# Substitutions in a minibinder against an Actinomycetes nucleotidyltransferase

The starting design was an 89-residue minibinder that laid its first two helices against a nucleotidyltransferase from Actinomycetes, covering a target helix, the loop before it and a nearby strand. All structures and effects on binding were computed, not measured.

Target sequence (possibly a single domain): MNSQIKTIKQIAKEHKVLGHAMSFGDWVIATNRIWNDERAAYDHFATLYKRTDTDHAVHMTDSEEAFLDEGHATAWAIGMAATYDDDQASR

Starting design: RTPEEWTEESVEYMRRALRYFQSKASAGQVDADDVESLEALIDAIASVIARARREGDDDELDEIIEQLLELRDEALALRDEMEEILEEQ

Folding the sequences together gives this model.
């Protein structure tokens, strides 16, 4: 966990060129894109972080499969964050 | 995996997120970050709609696009509700 902790500033900087970052409750959602020569298009991915305090967040999960669109990646991450919140509430 | 399959999966996640924001609004537990996040969801829905339309003419895909349009409309209305809640605080 500690080796995966990043500042919110680091997350925003890492994703500024390749995608974007946004907040969703205690979650920070970040997207990235990678050019896929075989498809002649971008593959889009999402990463989910959970905020540990005002300035820091810890890495939780990455999308395993590429998405056709940044919107797909964003929607996946939001859905995952909501799923984690539901699981936590049912404890 | 087809564009239809990816778009349909996105609808499921977008509904989950919308229900989450609806729950917060109903409880009166809305802050500025919630509005910003809902706006990001609206942008994501719009992006998926635009991508789906570029994939061509397909009856199955058109049906999914209709669902996305309904979700976008619901999210926009919720955003207006959330903004009203924030103004009252």

At the binder's N-terminus, Arg1 formed a salt bridge with target Glu65. In binder helix 1, Pro3 met target Leu68, and Trp6 lay against Ala66, Phe67, Leu68 and His72. Binder Tyr13, Met14 and Ala17 followed the target helix from Ala75 to Gly79, while Tyr20 and Phe21 met target Phe24.

In binder helix 2, Ser37 hydrogen-bonded to the backbone of target Ser23, and Ser47 to target Asp69. Binder Ala40, Ala44, Val48 and Arg51 rested on target Met22, Thr74, Gly71/His72 and Asp69, respectively. Each trial modified the best design so far, called the baseline, and was compared with it.

## Trial 1. Tyr13→Ser + Ser47→His

Tyr13→Ser + Ser47→His was predicted to impair binding severely. In the baseline, Tyr13 covered target Ala75, Trp76 and Gly79, and Ser47 hydrogen-bonded to target Asp69. The variant could not be placed reliably on the target. Losing the aromatic cover or crowding Asp69 with a histidine ring may have been responsible, but the two effects were not separated.

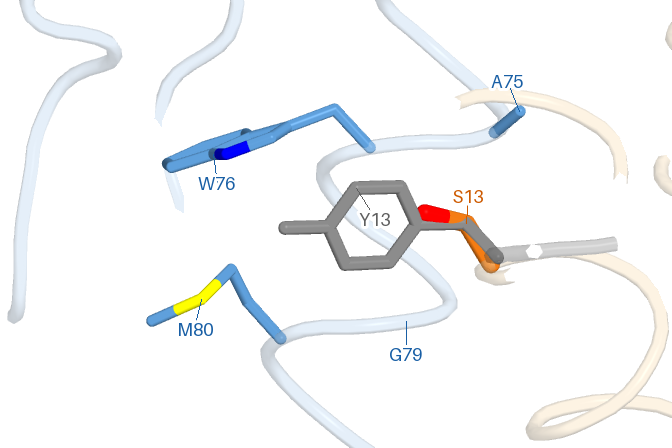
Tyr13→Ser near target Ala75, Trp76, Gly79 and Met80, with the old side chain gray, the new one orange and target residues blue. These views use one predicted model apiece and draw its polar contacts as dashes; the text counts only contacts that most of the models share.

## Trial 2. Ser37→Tyr

Ser37→Tyr was strongly disfavored by the calculation. Serine had sat close enough to the target strand to bond to the Ser23 backbone, and no dependable complex emerged with tyrosine. A bulky, rigid ring may have fitted poorly so near the main chain.

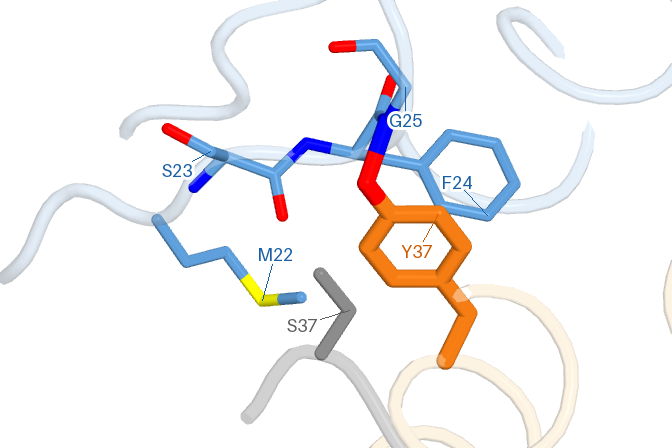
Ser37→Tyr beside target Met22, Ser23, Phe24 and Gly25.

## Trial 3. Ser37→Glu

With Ser37→Glu, predicted binding was reduced. The binding mode became uncertain, so no replacement for the bond to target Ser23 could be identified. A carboxylate may have been unwelcome near the target's backbone carbonyls and Asp26. The starting design remained the baseline.

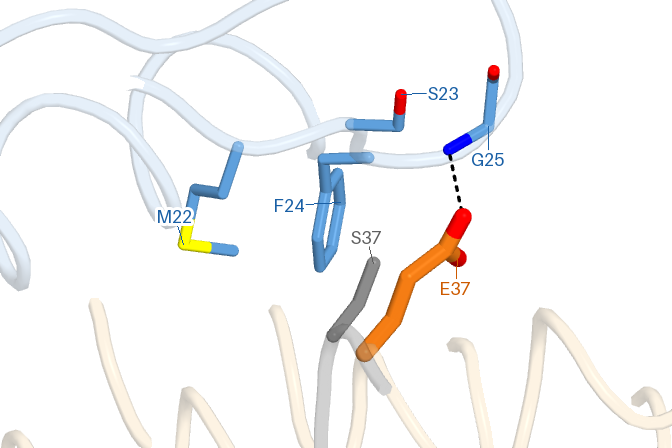
Ser37→Glu along the target segment from Met22 to Gly25.

## Trial 4. Arg54→Tyr

Arg54→Tyr was expected to enhance affinity greatly and was carried forward. This helix 2 arginine had only grazed target Asp69, and tyrosine made no consistent target contact, so local contacts did not explain the gain.

The differences appeared in binder helix 1. Ser10 gained a hydrogen bond to target His72, and Tyr20 reached target Ala82 and Asp85, whereas Trp6, Tyr13 and Ala17 lost contact with target His72, Gly79 and Ile78, respectively. The substitution may have acted indirectly, by altering how the helices settled.

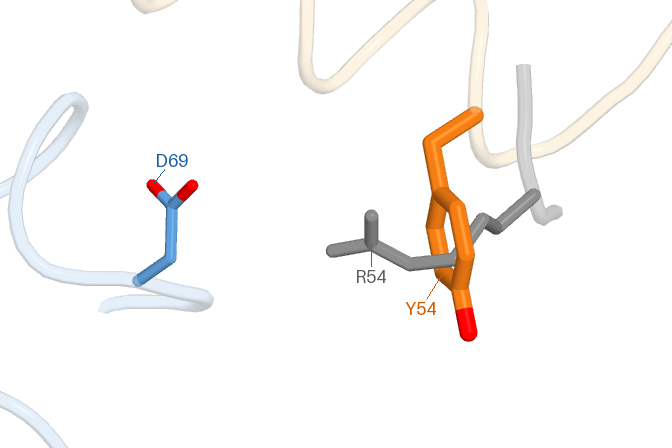
Arg54→Tyr shown with target Asp69.

## Trial 5. Asp33→Lys

The modelled interaction got stronger with Asp33→Lys, which joined the baseline. Aspartate at this helix 2 position had no lasting contact with the target, while lysine lay against target Gly25 and formed a salt bridge with Asp26. The benefit could have come from the new ion pair or simply from removing a negative charge near an acidic loop.

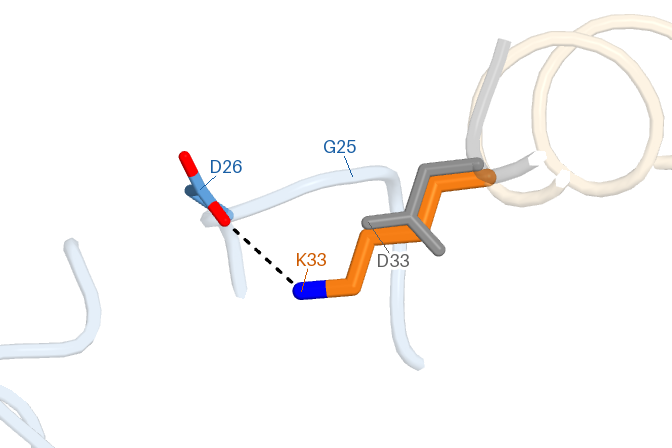
Asp33→Lys next to target Gly25 and Asp26.

## Trial 6. Arg51→Met

Arg51→Met was expected to reduce affinity sharply. In this baseline, Arg51 of helix 2 lay across target Leu68 and Asp69 and formed a salt bridge with the latter. Methionine kept only the packing against Asp69, suggesting that a long nonpolar chain could not stand in for the charged group.

Elsewhere, binder Val48 and Glu55 gained contact with target Gly71 and Leu68, while binder Tyr20 and Ala40 parted from target Ala82 and Phe24.

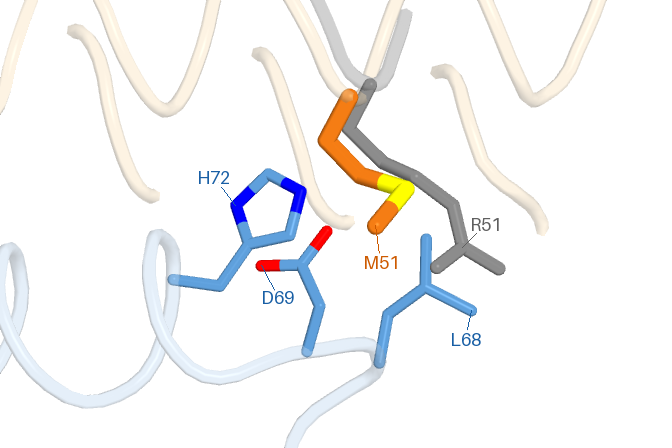
Arg51→Met among target Leu68, Asp69 and His72.

## Trial 7. Arg51→Glu

Predicted binding was greatly reduced by Arg51→Glu. Glutamate still touched target Leu68 and Asp69, but it put a negative charge beside the aspartate that arginine had paired with. Because the packing survived, the switch from attraction to repulsion was the likely cause.

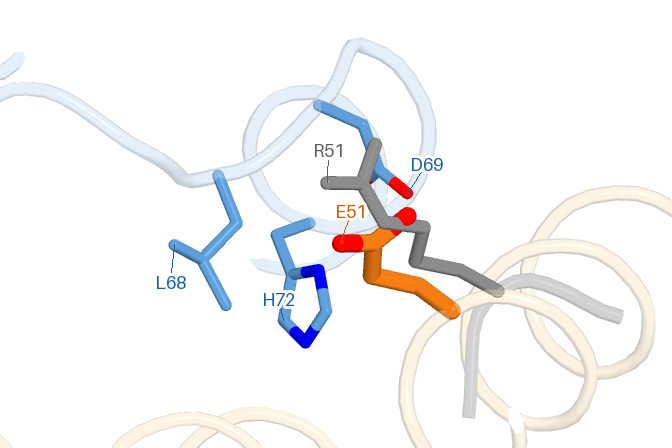
Arg51→Glu facing target Leu68, Asp69 and His72.

## Trial 8. Met14→Leu + Ser37→Gln

Met14→Leu + Ser37→Gln was predicted to improve binding, and both substitutions were retained. Leucine preserved methionine's nonpolar contact with target Ala75. In this baseline, Ser37 touched target Phe24 and hydrogen-bonded to the Gly25 backbone; glutamine gave up that bond and lay against both residues. Binder Trp6 also reached target Arg39 and exchanged its packing against Ala66 for a hydrogen bond to that residue's backbone.

Neither substitution could be credited alone. Position 37 nevertheless accepted a longer side chain here, perhaps because glutamine lacks both glutamate's charge and tyrosine's rigid bulk.

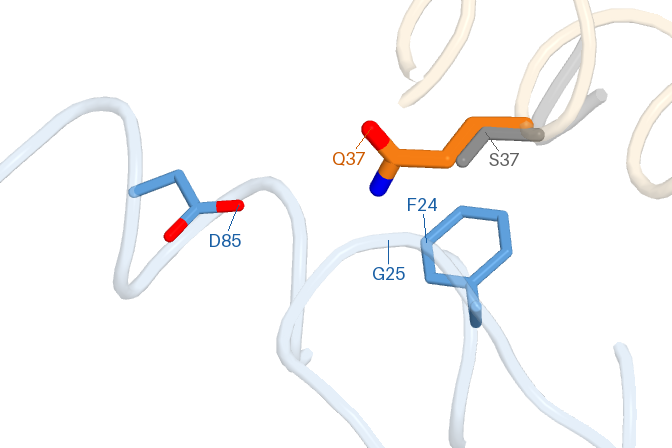
Ser37→Gln with target Phe24, Gly25 and Asp85.

## Trial 9. Thr7→Gln

The calculation strongly disfavored Thr7→Gln. Threonine, early in helix 1, had made only marginal contact with target His72, and the variant had no well-defined position on the target. So light a contact did not explain the loss, although a longer side chain may have been hard to accommodate there.

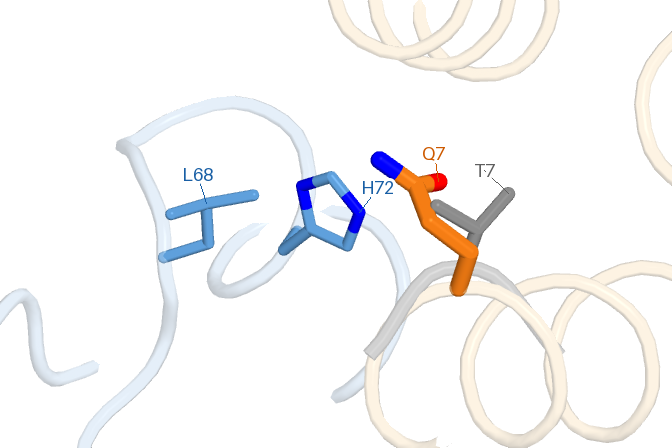
Thr7→Gln near target Leu68 and His72, with the variant superimposed on the baseline pose.

## Trial 10. Glu9→Gln

After Glu9→Gln, predicted binding was essentially unchanged, and the baseline was kept. Glu9 in helix 1 had sat close to the like-charged target Glu65, with which glutamine formed a hydrogen bond. Meanwhile, binder Trp6 lost its contact with target Arg39 and went from bonding to Ala66 back to packing against it. These changes may have offset each other, or the repulsion may have cost little.

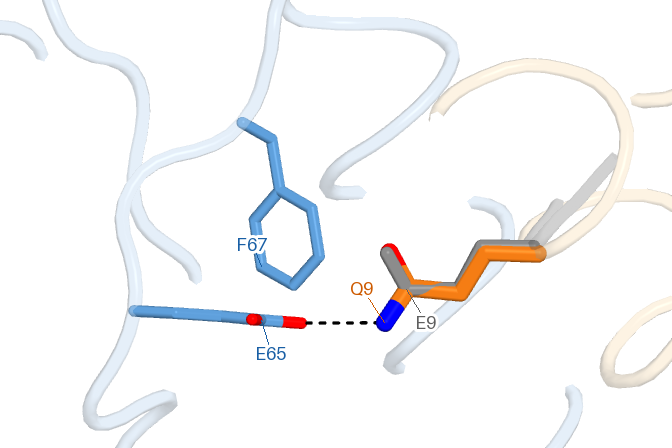
Glu9→Gln beside target Glu65 and Phe67.

## Trial 11. Glu9→Lys

Glu9→Lys was neither favored nor disfavored by the calculation and was not adopted. Lysine removed the like-charge pairing but only brushed target Glu65, forming no salt bridge, and binder Trp6 lost contact with target Arg39. Acidic, neutral and basic residues thus fared alike, suggesting that charge mattered little at position 9.

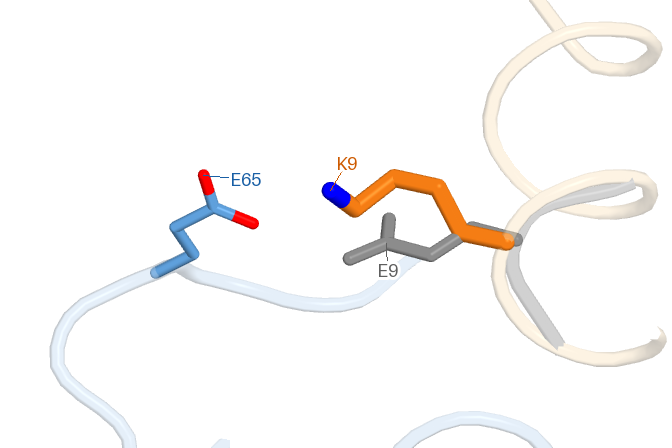
Glu9→Lys shown with target Glu65.

## Trial 12. Lys33→Gln

Lys33→Gln left the modelled interaction about as strong as before, so lysine stayed. Glutamine kept the contact with target Gly25 but lacked the salt bridge to Asp26. The gain in trial 5 therefore probably owed more to removing aspartate, or to reaching Gly25, than to the ion pair.

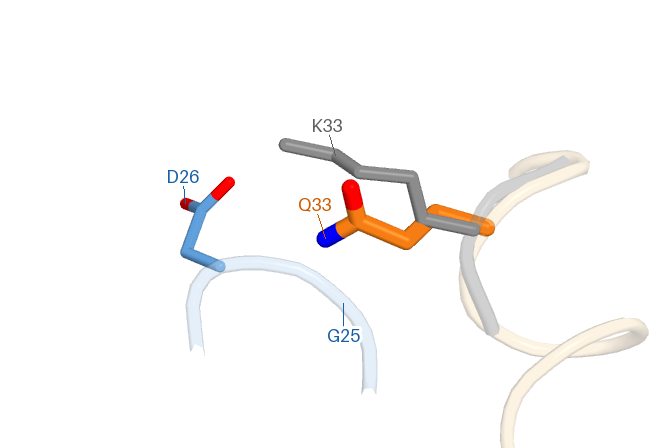
Lys33→Gln at the target loop containing Gly25 and Asp26.

## Trial 13. Arg51→Gln

Arg51→Gln was predicted to impair binding. By this stage arginine contacted target Leu68, Asp69 and His72, whereas glutamine touched only Asp69, without a salt bridge. Binder Trp6 shifted as in trial 10. A neutral amide may have suited the aspartate's surroundings better than a nonpolar or acidic side chain, but it apparently could not replace arginine's charge and reach.

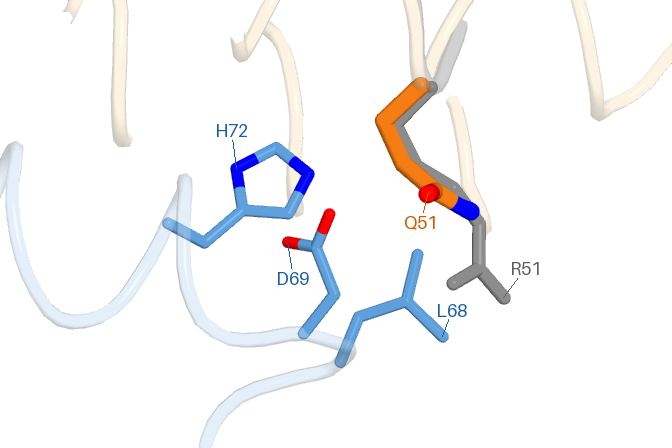
Arg51→Gln near target Leu68, Asp69 and His72.

## Trial 14. Arg1→Tyr + Val48→His

With Arg1→Tyr + Val48→His, the modelled interaction got much weaker. Arg1 had paired with target Glu65, and Val48 in helix 2 had lightly touched target Gly71, His72 and Ala75. No reliable arrangement was found for the variant. The lost salt bridge, a larger polar ring against the target helix, or both could have accounted for this.

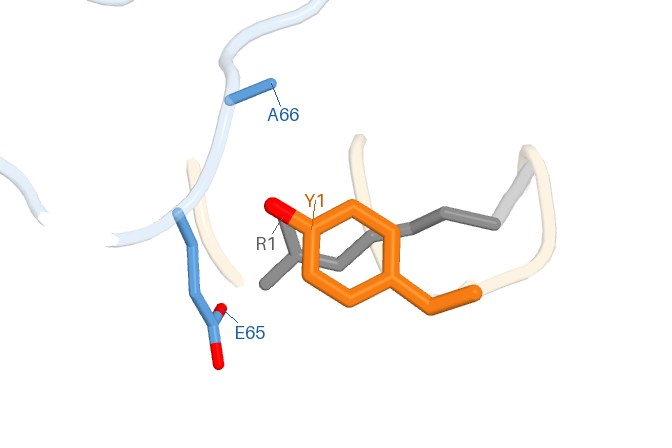
Arg1→Tyr next to target Glu65 and Ala66.

## Trial 15. Thr7→Gly

Thr7→Gly was expected to reduce affinity greatly. It removed the side chain that had skimmed target His72, and the binder's placement became uncertain. Crowding could not explain this result, although glycine may have loosened helix 1. With both larger and smaller replacements disfavored, threonine seemed to have a structural role that its contacts did not reveal.

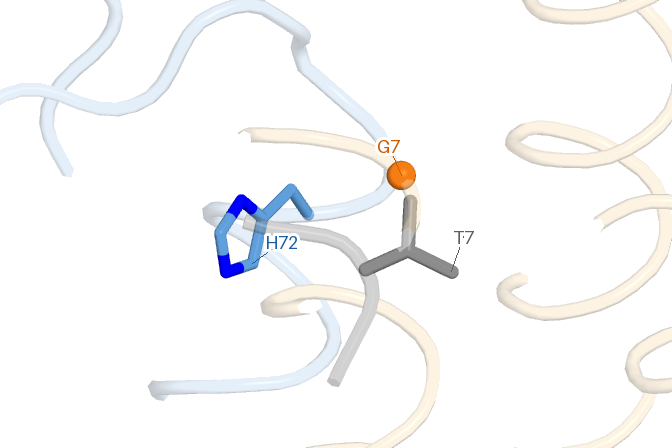
Thr7→Gly beside target His72.

## Trial 16. Arg51→Tyr

Arg51→Tyr was heavily disfavored by the calculation. Arginine had spanned target Leu68, Asp69 and His72, whereas the tyrosine variant yielded no trustworthy complex. Like the other replacements at this position, tyrosine could not form a salt bridge with Asp69, which was the simplest shared explanation.

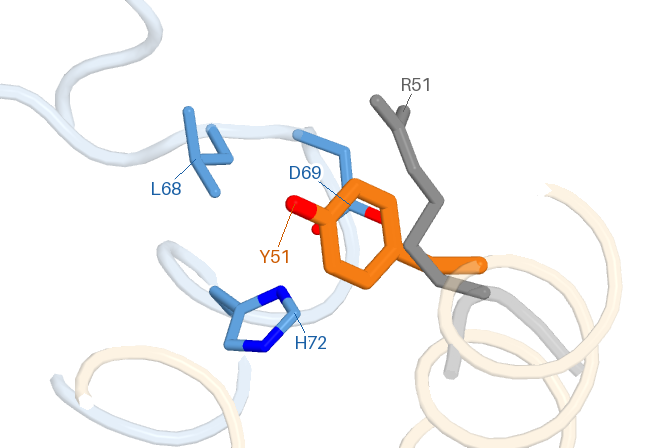
Arg51→Tyr with target Leu68, Asp69 and His72.

## The final design and what the target wants

The best design came from trial 8 and carried Met14→Leu + Asp33→Lys + Ser37→Gln + Arg54→Tyr. Its predicted binding was greatly improved over the start, and its interface was modelled with confidence.

Final design: RTPEEWTEESVEYLRRALRYFQSKASAGQVDAKDVEQLEALIDAIASVIARARYEGDDDELDEIIEQLLELRDEALALRDEMEEILEEQ

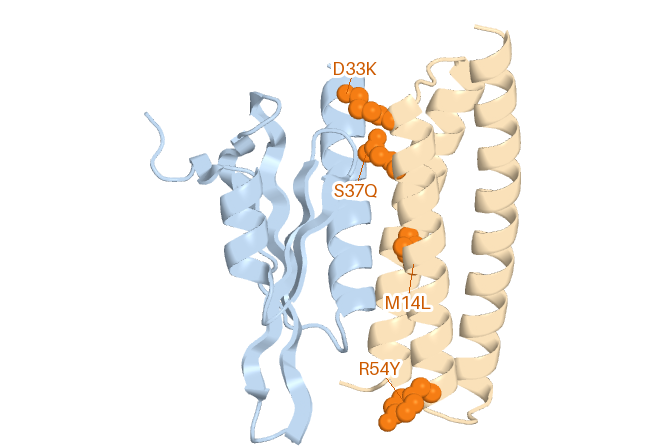
The final complex, with the target pale blue, the binder pale orange and side chains that differ from the start as orange spheres.

The predictions favored a largely aromatic and nonpolar face on binder helix 1. Trp6 lay on the target's Ala66–Leu68 loop, Tyr13, Leu14, Ala17 and Tyr20 followed the target helix, and Phe21 met target Phe24, though none of these was varied alone. Binder Arg1 kept its salt bridge to target Glu65.

The clearest predicted preferences were for arginine at binder position 51, paired with target Asp69, and threonine at position 7. Near target Phe24–Asp26, the calculation favored lysine or glutamine at binder position 33, and glutamine at 37 when introduced with Leu14. Tyrosine at 54 was strongly favored without a steady contact, and charge at 9 made little difference.

The predictions argued against replacing Arg51 or Thr7, placing acidic side chains at 33, 37 or 51, and putting tyrosine at 37. They also disfavored Tyr13→Ser + Ser47→His and Arg1→Tyr + Val48→His, each assessed only as a pair.